Side-chain substitutions in a minibinder against a DUF4275 protein

The binder covered a surface of the DUF4275 domain-containing protein from Weeksellaceae made of strands rich in aromatic residues and serines, along with neighboring loops and helical segments. All structures and outcomes here were computed, and none came from an assay.

Target sequence: MLINSENGVIDLETFTTRLYKGMKFDQLKQTDFYKKMYHNMWDVKTGYFWYYFKSIEIAGYQVSFSLCFFGDHLDIIHMSTWEKTDAKDWNDWTEEKEMRVFHRNNTFLTRILEMPPTQKKKIPYPSCTFKFPWGNIWSVYDPRSASSLMGINFNEEEKNK

Starting minibinder, 75 residues: SRKITIGDLSMDEFRFMLRHLVVLYEKIAGTSPETLRELIEKFKSDPKFAAAFKKMIREDLGPFAEAFIDWLKSQ

This is the structural model for those sequences.
Amino acid sequence: MLINSENGVIDLETFTTRLYKGMKFDQLKQTDFYKKMYHNMWDVKTGYFWYYFKSIEIAGYQVSFSLCFFGDHLDIIHMSTWEKTDAKDWNDWTEEKEMRVFHRNNTFLTRILEMPPTQKKKIPYPSCTFKFPWGNIWSVYDPRSASSLMGINFNEEEKNK
Amino acid sequence: SRKITIGDLSMDEFRFMLRHLVVLYEKIAGTSPETLRELIEKFKSDPKFAAAFKKMIREDLGPFAEAFIDWLKSQ
């Protein structure tokens, strides 16, 4: 996977697929990534649709994508890394295991972006941010939802590129 | 009819639904919980909150609504 430092476009090289804000669902549906790795969909009932994908190998990590469409356009990109020792279900979940996911996510981002985080915070929740002219890539442990995830924010002027 | 349980969700799907529960909590309480445990405790200790929360869960979570209500009760 390559993330373009000038615009934040994600290139899933093994699938010949690019992910970007505003991507049409019909375009995604035609990709090998969708055809091979699509797992499930959640209709939020507010115009948002979440698509979940089986994990893929990136830079030695297993990475799962969650893609949110508003109507027919890609709006939100979320990611997380996965290992066999992670919680299998809620009964197996612990904060310690989730913090390991958070730290692994941070290591993954540092490796693929080849830079340290621009900002680290512990309050209100542990997070790391990698800032770019086009937006930022973030990683968080959110104790409100017992989850660690990564996401991509685009600045307003970059949203349709 | 077939009962859907938490075991039918991947961890990523479960985490997503929990994030949505935080949004619903905020709509009712006017503030965010500090932790998932606080959300669960509010559900279990405040009958008026619990009634409103269950109603919104049933409106928003579709086929998974009862699975999450049962899960909250079991915590």

The binder's first helix made most of the contacts, reaching target Trp42 and Tyr52 on the strands, Trp90 and Glu98 in the helical segments, and the loop around Arg144. Each mutant was built on the best design so far, called the incumbent, and compared with it.

The first mutant, R15K with P33H, appeared beneficial to predicted binding. In helix 1, binder Lys15 kept the arginine's salt bridge to target Glu98 and its contact with Ser147. In the following loop, Pro33 had only grazed the target, whereas His33 lay against target Arg144 and hydrogen-bonded to its backbone. Binder Leu36 also gained contact with target Ala146. Neither substitution could be credited separately, and both were carried forward.

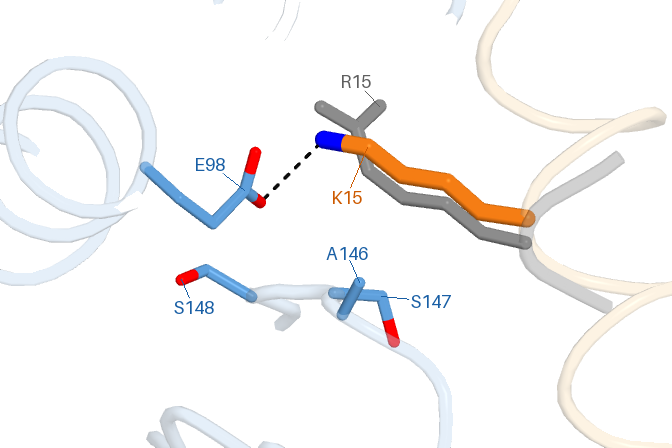
R15K beside target Glu98 and Ser147, with the old side chain in gray, the new one in orange and target residues in blue. Only one of the repeated predictions is pictured each time, with dashes for its possible hydrogen bonds; the discussion ignores those that don't recur across predictions.

The predicted affinity of the R19F mutant, set against the incumbent, came out behind. Binder Arg19 in helix 1 had rested against target Ser145 and Leu149, and phenylalanine reached His78 and Asp142 as well. However, the pose shifted, and binder Phe16 lost target Trp42 and Trp50. Accommodating a rigid ring may have cost packing elsewhere, and Arg19 stayed.

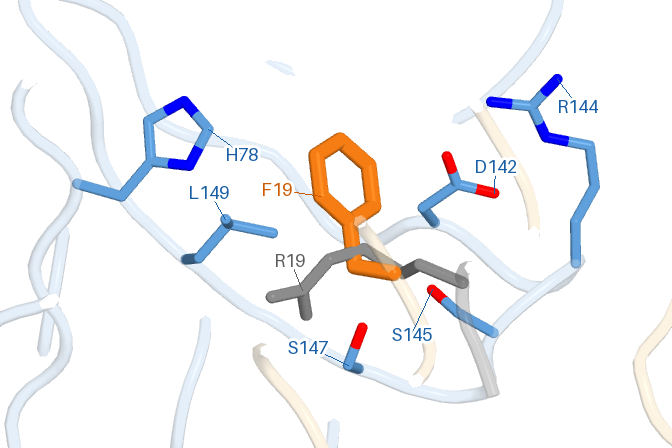
R19F among target His78, Asp142, Ser145 and Leu149.

E13W and Q75W together produced far looser modelled binding than the incumbent. Binder Glu13 in helix 1 had hydrogen-bonded to target His39 and Asn40, and the terminal Gln75 to target Trp90. The tryptophans offered only packing in those regions, and binder Phe64 lost target Trp42. Exchanging polar bonds for bulk seemed a poor trade at one or both sites.

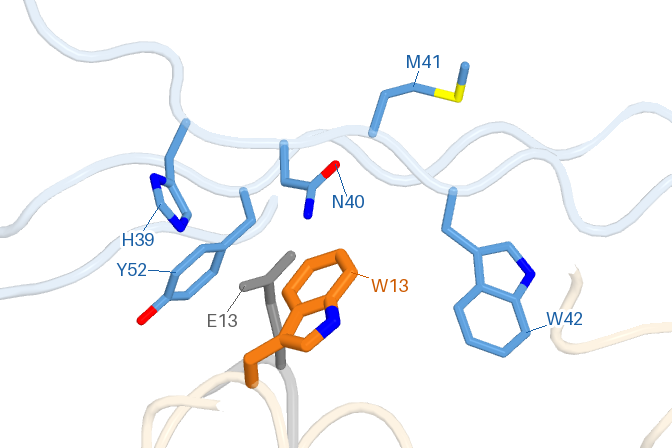
E13W near target His39, Asn40, Trp42 and Tyr52.

E34Y with E59H appeared highly detrimental to predicted binding. Binder Glu34, in a loop, had only skimmed target Pro143 and Arg144, while Glu59 in helix 3 had brushed target Lys45. The mutant could not be placed reliably on the target, so no contacts explained the loss. The removal of negative charge near basic target residues was one possible cause.

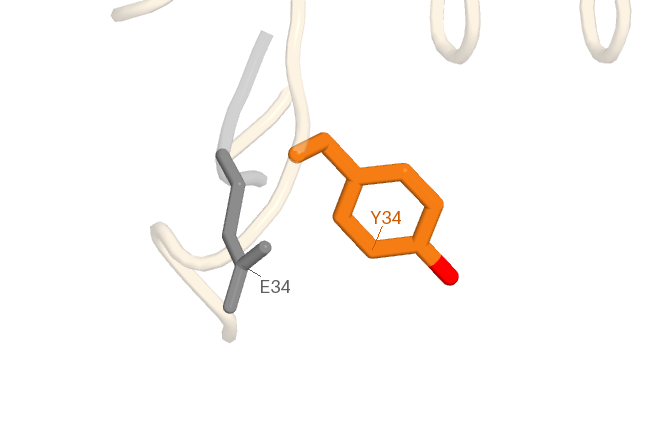
E34Y in the binder, with no target residue close enough to be drawn.

The computed affinity of the mutant combining M17F and H33P came out ahead. Binder Phe17 in helix 1 met target Trp42 as methionine had, perhaps with a better fit between flat rings. Restoring Pro33 gave up the hydrogen bond to the backbone of target Arg144, so that bond was evidently dispensable in this combination. The new incumbent differed from the start by R15K and M17F.

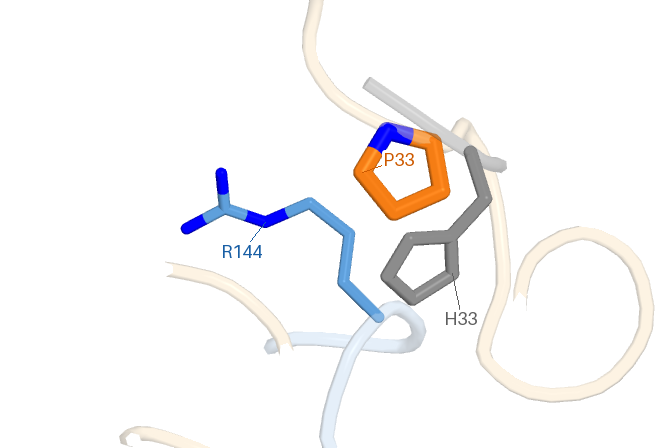
H33P next to target Arg144.

F17Y and R19K, compared with this incumbent, produced looser predicted binding. Binder Tyr17 held no stable contact where phenylalanine had met target Trp42. Lys19 still lay against target Ser145 and Leu149 but lacked arginine's hydrogen bond to Ser147, and binder Glu13 lost its bond to target Asn40. Both substitutions were chemically conservative, yet either could have been responsible.

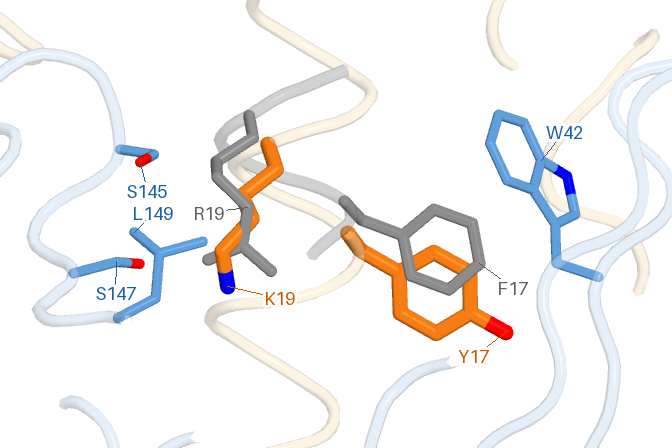
F17Y and R19K with target Trp42, Ser145, Ser147 and Leu149.

E13K with L61A appeared strongly detrimental to computed binding. Reversing the charge at binder position 13 removed the hydrogen bond to target Asn40, and shortening Leu61 in helix 3 removed a faint contact with target Trp42. Binder Asp12 also lost its bond to target Ser64. A charged lysine side chain cannot accept hydrogen bonds as glutamate does, which may have contributed.

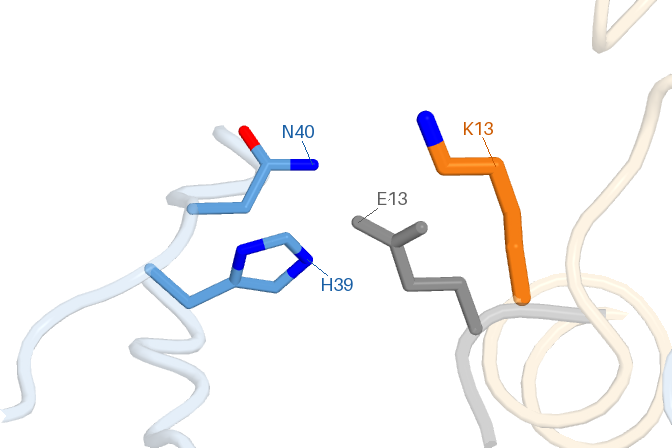
E13K near target His39 and Asn40.

The predicted affinity of the M11Y and E13S mutant came out far behind. In helix 1, binder Tyr11 kept methionine's contacts with target Lys88 and Asp89 and added Ala87. Ser13, presumably too short to reach, lost the bond to target Asn40 and only brushed His39. Binder Phe64 also left target Trp42. Broader contact at position 11 did not rescue the pair.

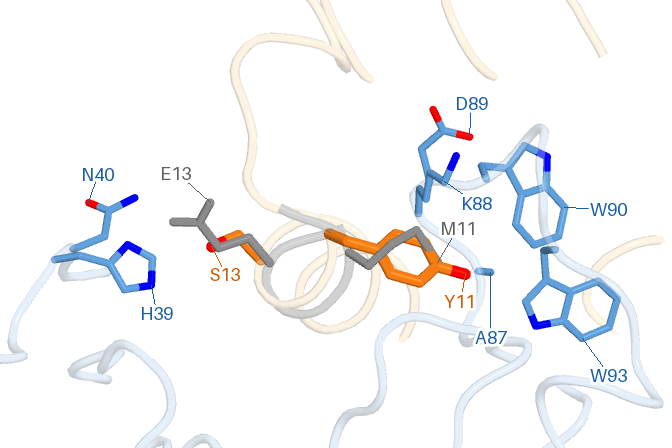
M11Y and E13S with target His39, Asn40, Ala87, Lys88 and Asp89.

V22I with G62Y produced much looser binding in the prediction. Binder Val22 in helix 1 had nestled against target Arg144 and Ser145, but isoleucine kept only Arg144. Tyr62, in a binder loop, made just glancing contact with target Trp42 and Lys45. These small changes did not account for so large a loss, although the loop may have needed glycine's backbone freedom.

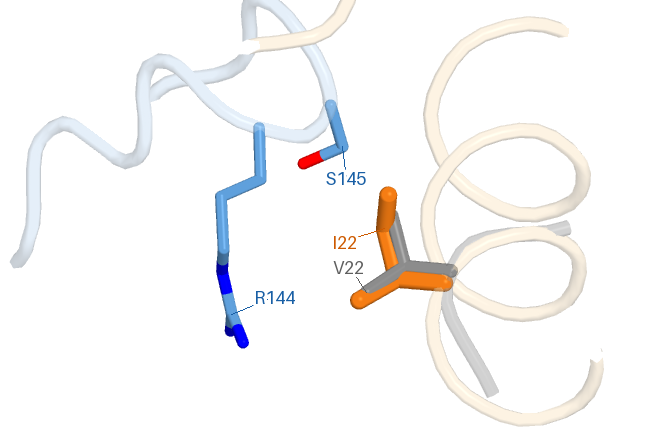
V22I against target Arg144 and Ser145.

F16I appeared inconsequential for predicted binding. Isoleucine at this helix 1 position touched target Trp42, Trp50 and Tyr52 just as phenylalanine had. Target Trp42 also gained a contact from binder His20 and a backbone hydrogen bond with binder Asp60. An aromatic ring therefore seemed unnecessary at position 16, but without a clear gain the incumbent stayed.

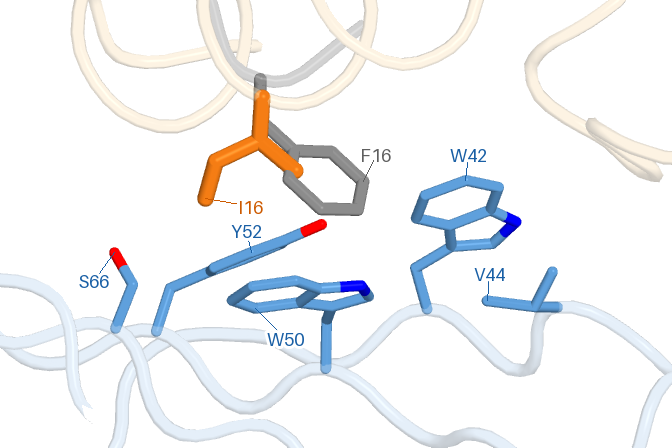
F16I among target Trp42, Trp50 and Tyr52.

The modelled affinity of the E13D and F14Y mutant fell far behind the incumbent's. Binder Asp13 kept the negative charge but, being one methylene shorter, scarcely reached target Asn40 and lost the hydrogen bond. Its neighbor Tyr14 retained phenylalanine's contact with target Trp90, bonded to that residue's backbone and touched Asp89, while binder Gln75 lost its own bond to Trp90. Reach may have mattered at position 13, though the pairing left this unproven.

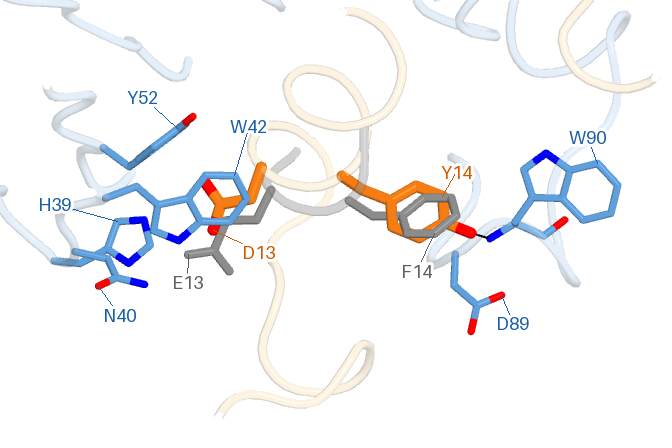
E13D and F14Y with target Asn40, Asp89 and Trp90.

V22E and P63M produced far looser predicted binding. Binder Glu22 formed a salt bridge with target Arg144 but sat near the like charge of Asp142, and binder Glu26 lost its own bridge to Arg144. In the loop before helix 4, Met63 gave up proline's contact with target Trp42 and only skirted Asn40 and Met41. Each site thus offered a plausible cause.

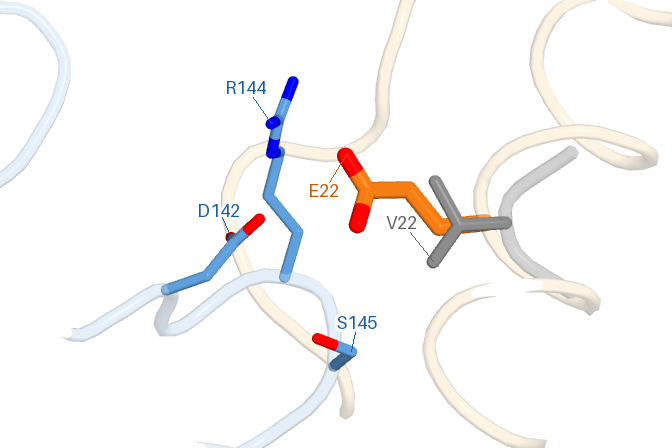
V22E near target Asp142, Arg144 and Ser145.

T35S with L36I appeared to make little difference to computed binding. Binder Ser35, like the loop threonine before it, remained at the fringe of target Pro143 and Arg144. In helix 2, Ile36 lost leucine's contact with target Trp90 but kept the backbone hydrogen bond to Pro143 and added one to Arg144. Gains and losses may have cancelled, and neither substitution was kept.

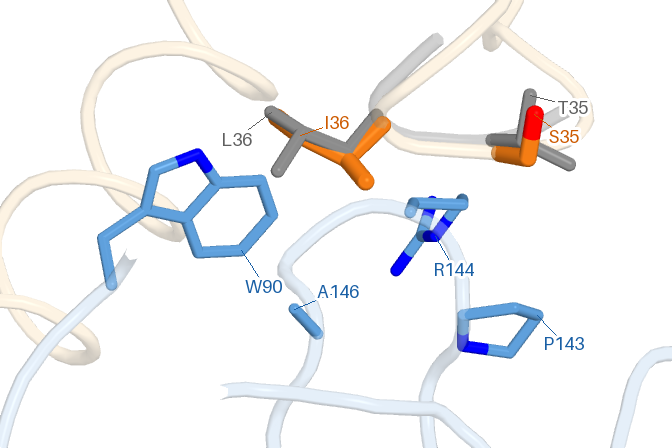
T35S and L36I beside target Trp90, Pro143 and Arg144.

The predicted affinity of the M11F and F17S mutant came out far below the incumbent's. Binder Phe11 extended beyond target Lys88 and Asp89 to Ala87, Trp90 and Trp93. Ser17 still touched target Trp42 and gained a hydrogen bond to Tyr52. Elsewhere, binder Asp12 lost its bond to target Ser64, and binder Arg19 exchanged its bond to target Ser147 for a salt bridge with Asp142. The new contacts may have come at the expense of more useful ones.

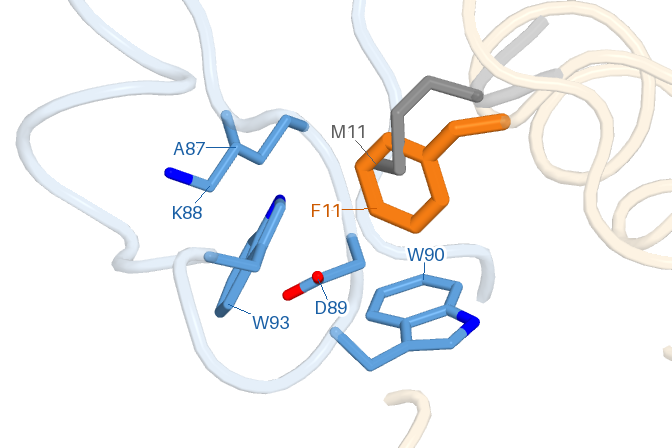
M11F among target Ala87, Lys88, Asp89, Trp90 and Trp93.

V22E alone produced far looser modelled binding, so it did not need P63M to do harm. Binder Glu22 again bridged to target Arg144, while valine's contact with Ser145 disappeared and binder Glu26 again lost its bridge. The new ion pair seemed merely to replace an existing one, probably with the added cost of drawing a charged group out of water.

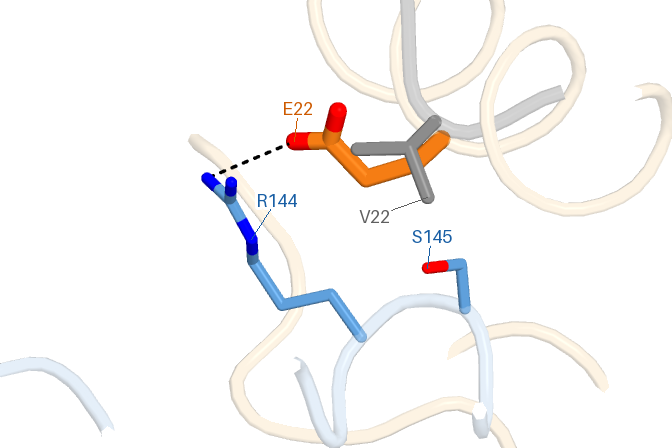
V22E beside target Arg144 and Ser145.

F16Y with Q75Y appeared very detrimental to predicted binding. Binder Tyr16 kept target Trp42 and Trp50 but lost Tyr52, and binder Arg19 lost its hydrogen bond to target Ser147. Tyr75 bonded to target Trp90 as glutamine had and also leaned against it. The extra hydroxyl may have fitted poorly at position 16, but its effect was not isolated.

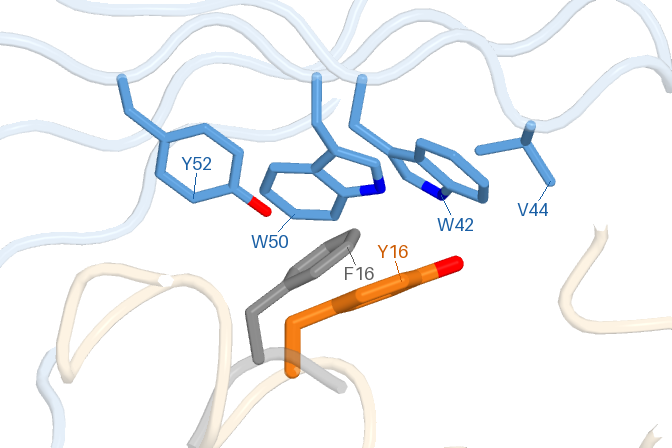
F16Y among target Trp42, Trp50 and Tyr52.

The computed affinity of the F16S mutant, set against the incumbent, came out ahead. Binder Ser16 gave up target Trp42 and Trp50 but stayed against Tyr52 and hydrogen-bonded to it. Binder His20 and Asp60 engaged target Trp42, as they had with F16I without a net gain. The bond to Tyr52, or the smaller side chain itself, was therefore the likelier reason, and F16S was kept.

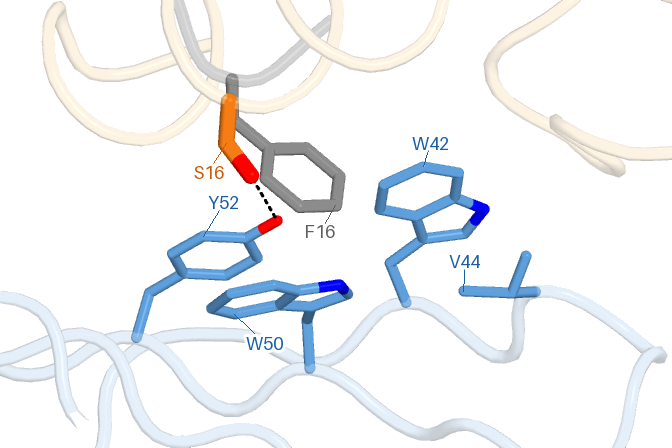
F16S with target Trp42, Trp50 and Tyr52.

This incumbent was the best design overall. It carried R15K, F16S and M17F, had a confidently modelled interface, and was predicted to bind far better than the start.

Final sequence: SRKITIGDLSMDEFKSFLRHLVVLYEKIAGTSPETLRELIEKFKSDPKFAAAFKKMIREDLGPFAEAFIDWLKSQ

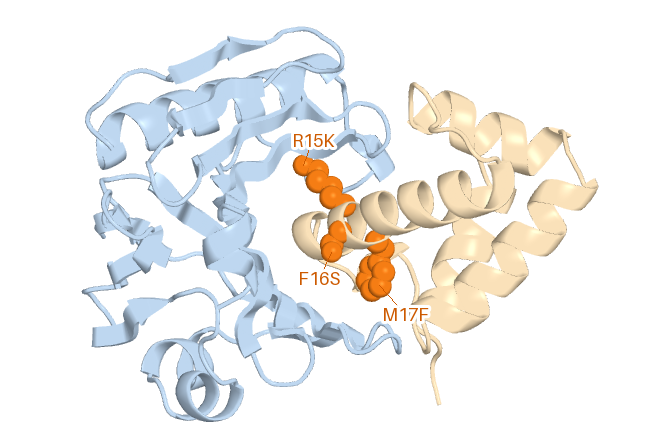
The whole final complex, with the target in pale blue, the binder in pale orange and the side chains changed by R15K, F16S and M17F as orange spheres.

Taken together, the predictions favored a binder whose first helix carried well-placed polar groups: Asp12 for target Ser64, Glu13 for target His39 and Asn40, a positive residue at 15 for target Glu98, a small hydroxyl side chain at 16 for target Tyr52, and Arg19 for target Ser147. Largely nonpolar side chains covered the target's tryptophans, with binder Phe17, Leu61 and Phe64 on Trp42, and binder Phe14, Leu36 and Trp71 on Trp90. Around target Arg144, the preferred arrangement was a compact valine at binder position 22, with the salt bridge left to Glu26. Several of these roles rested on modelled contacts alone.

The predictions argued most directly against glutamate at binder position 22 and phenylalanine at 19. They also disfavored every mutant that replaced Glu13 or put an aromatic ring at 11 or 75, although those substitutions always came in pairs. On this surface, they generally favored preserving the polar contacts of helix 1 over adding bulk to touch more of the target.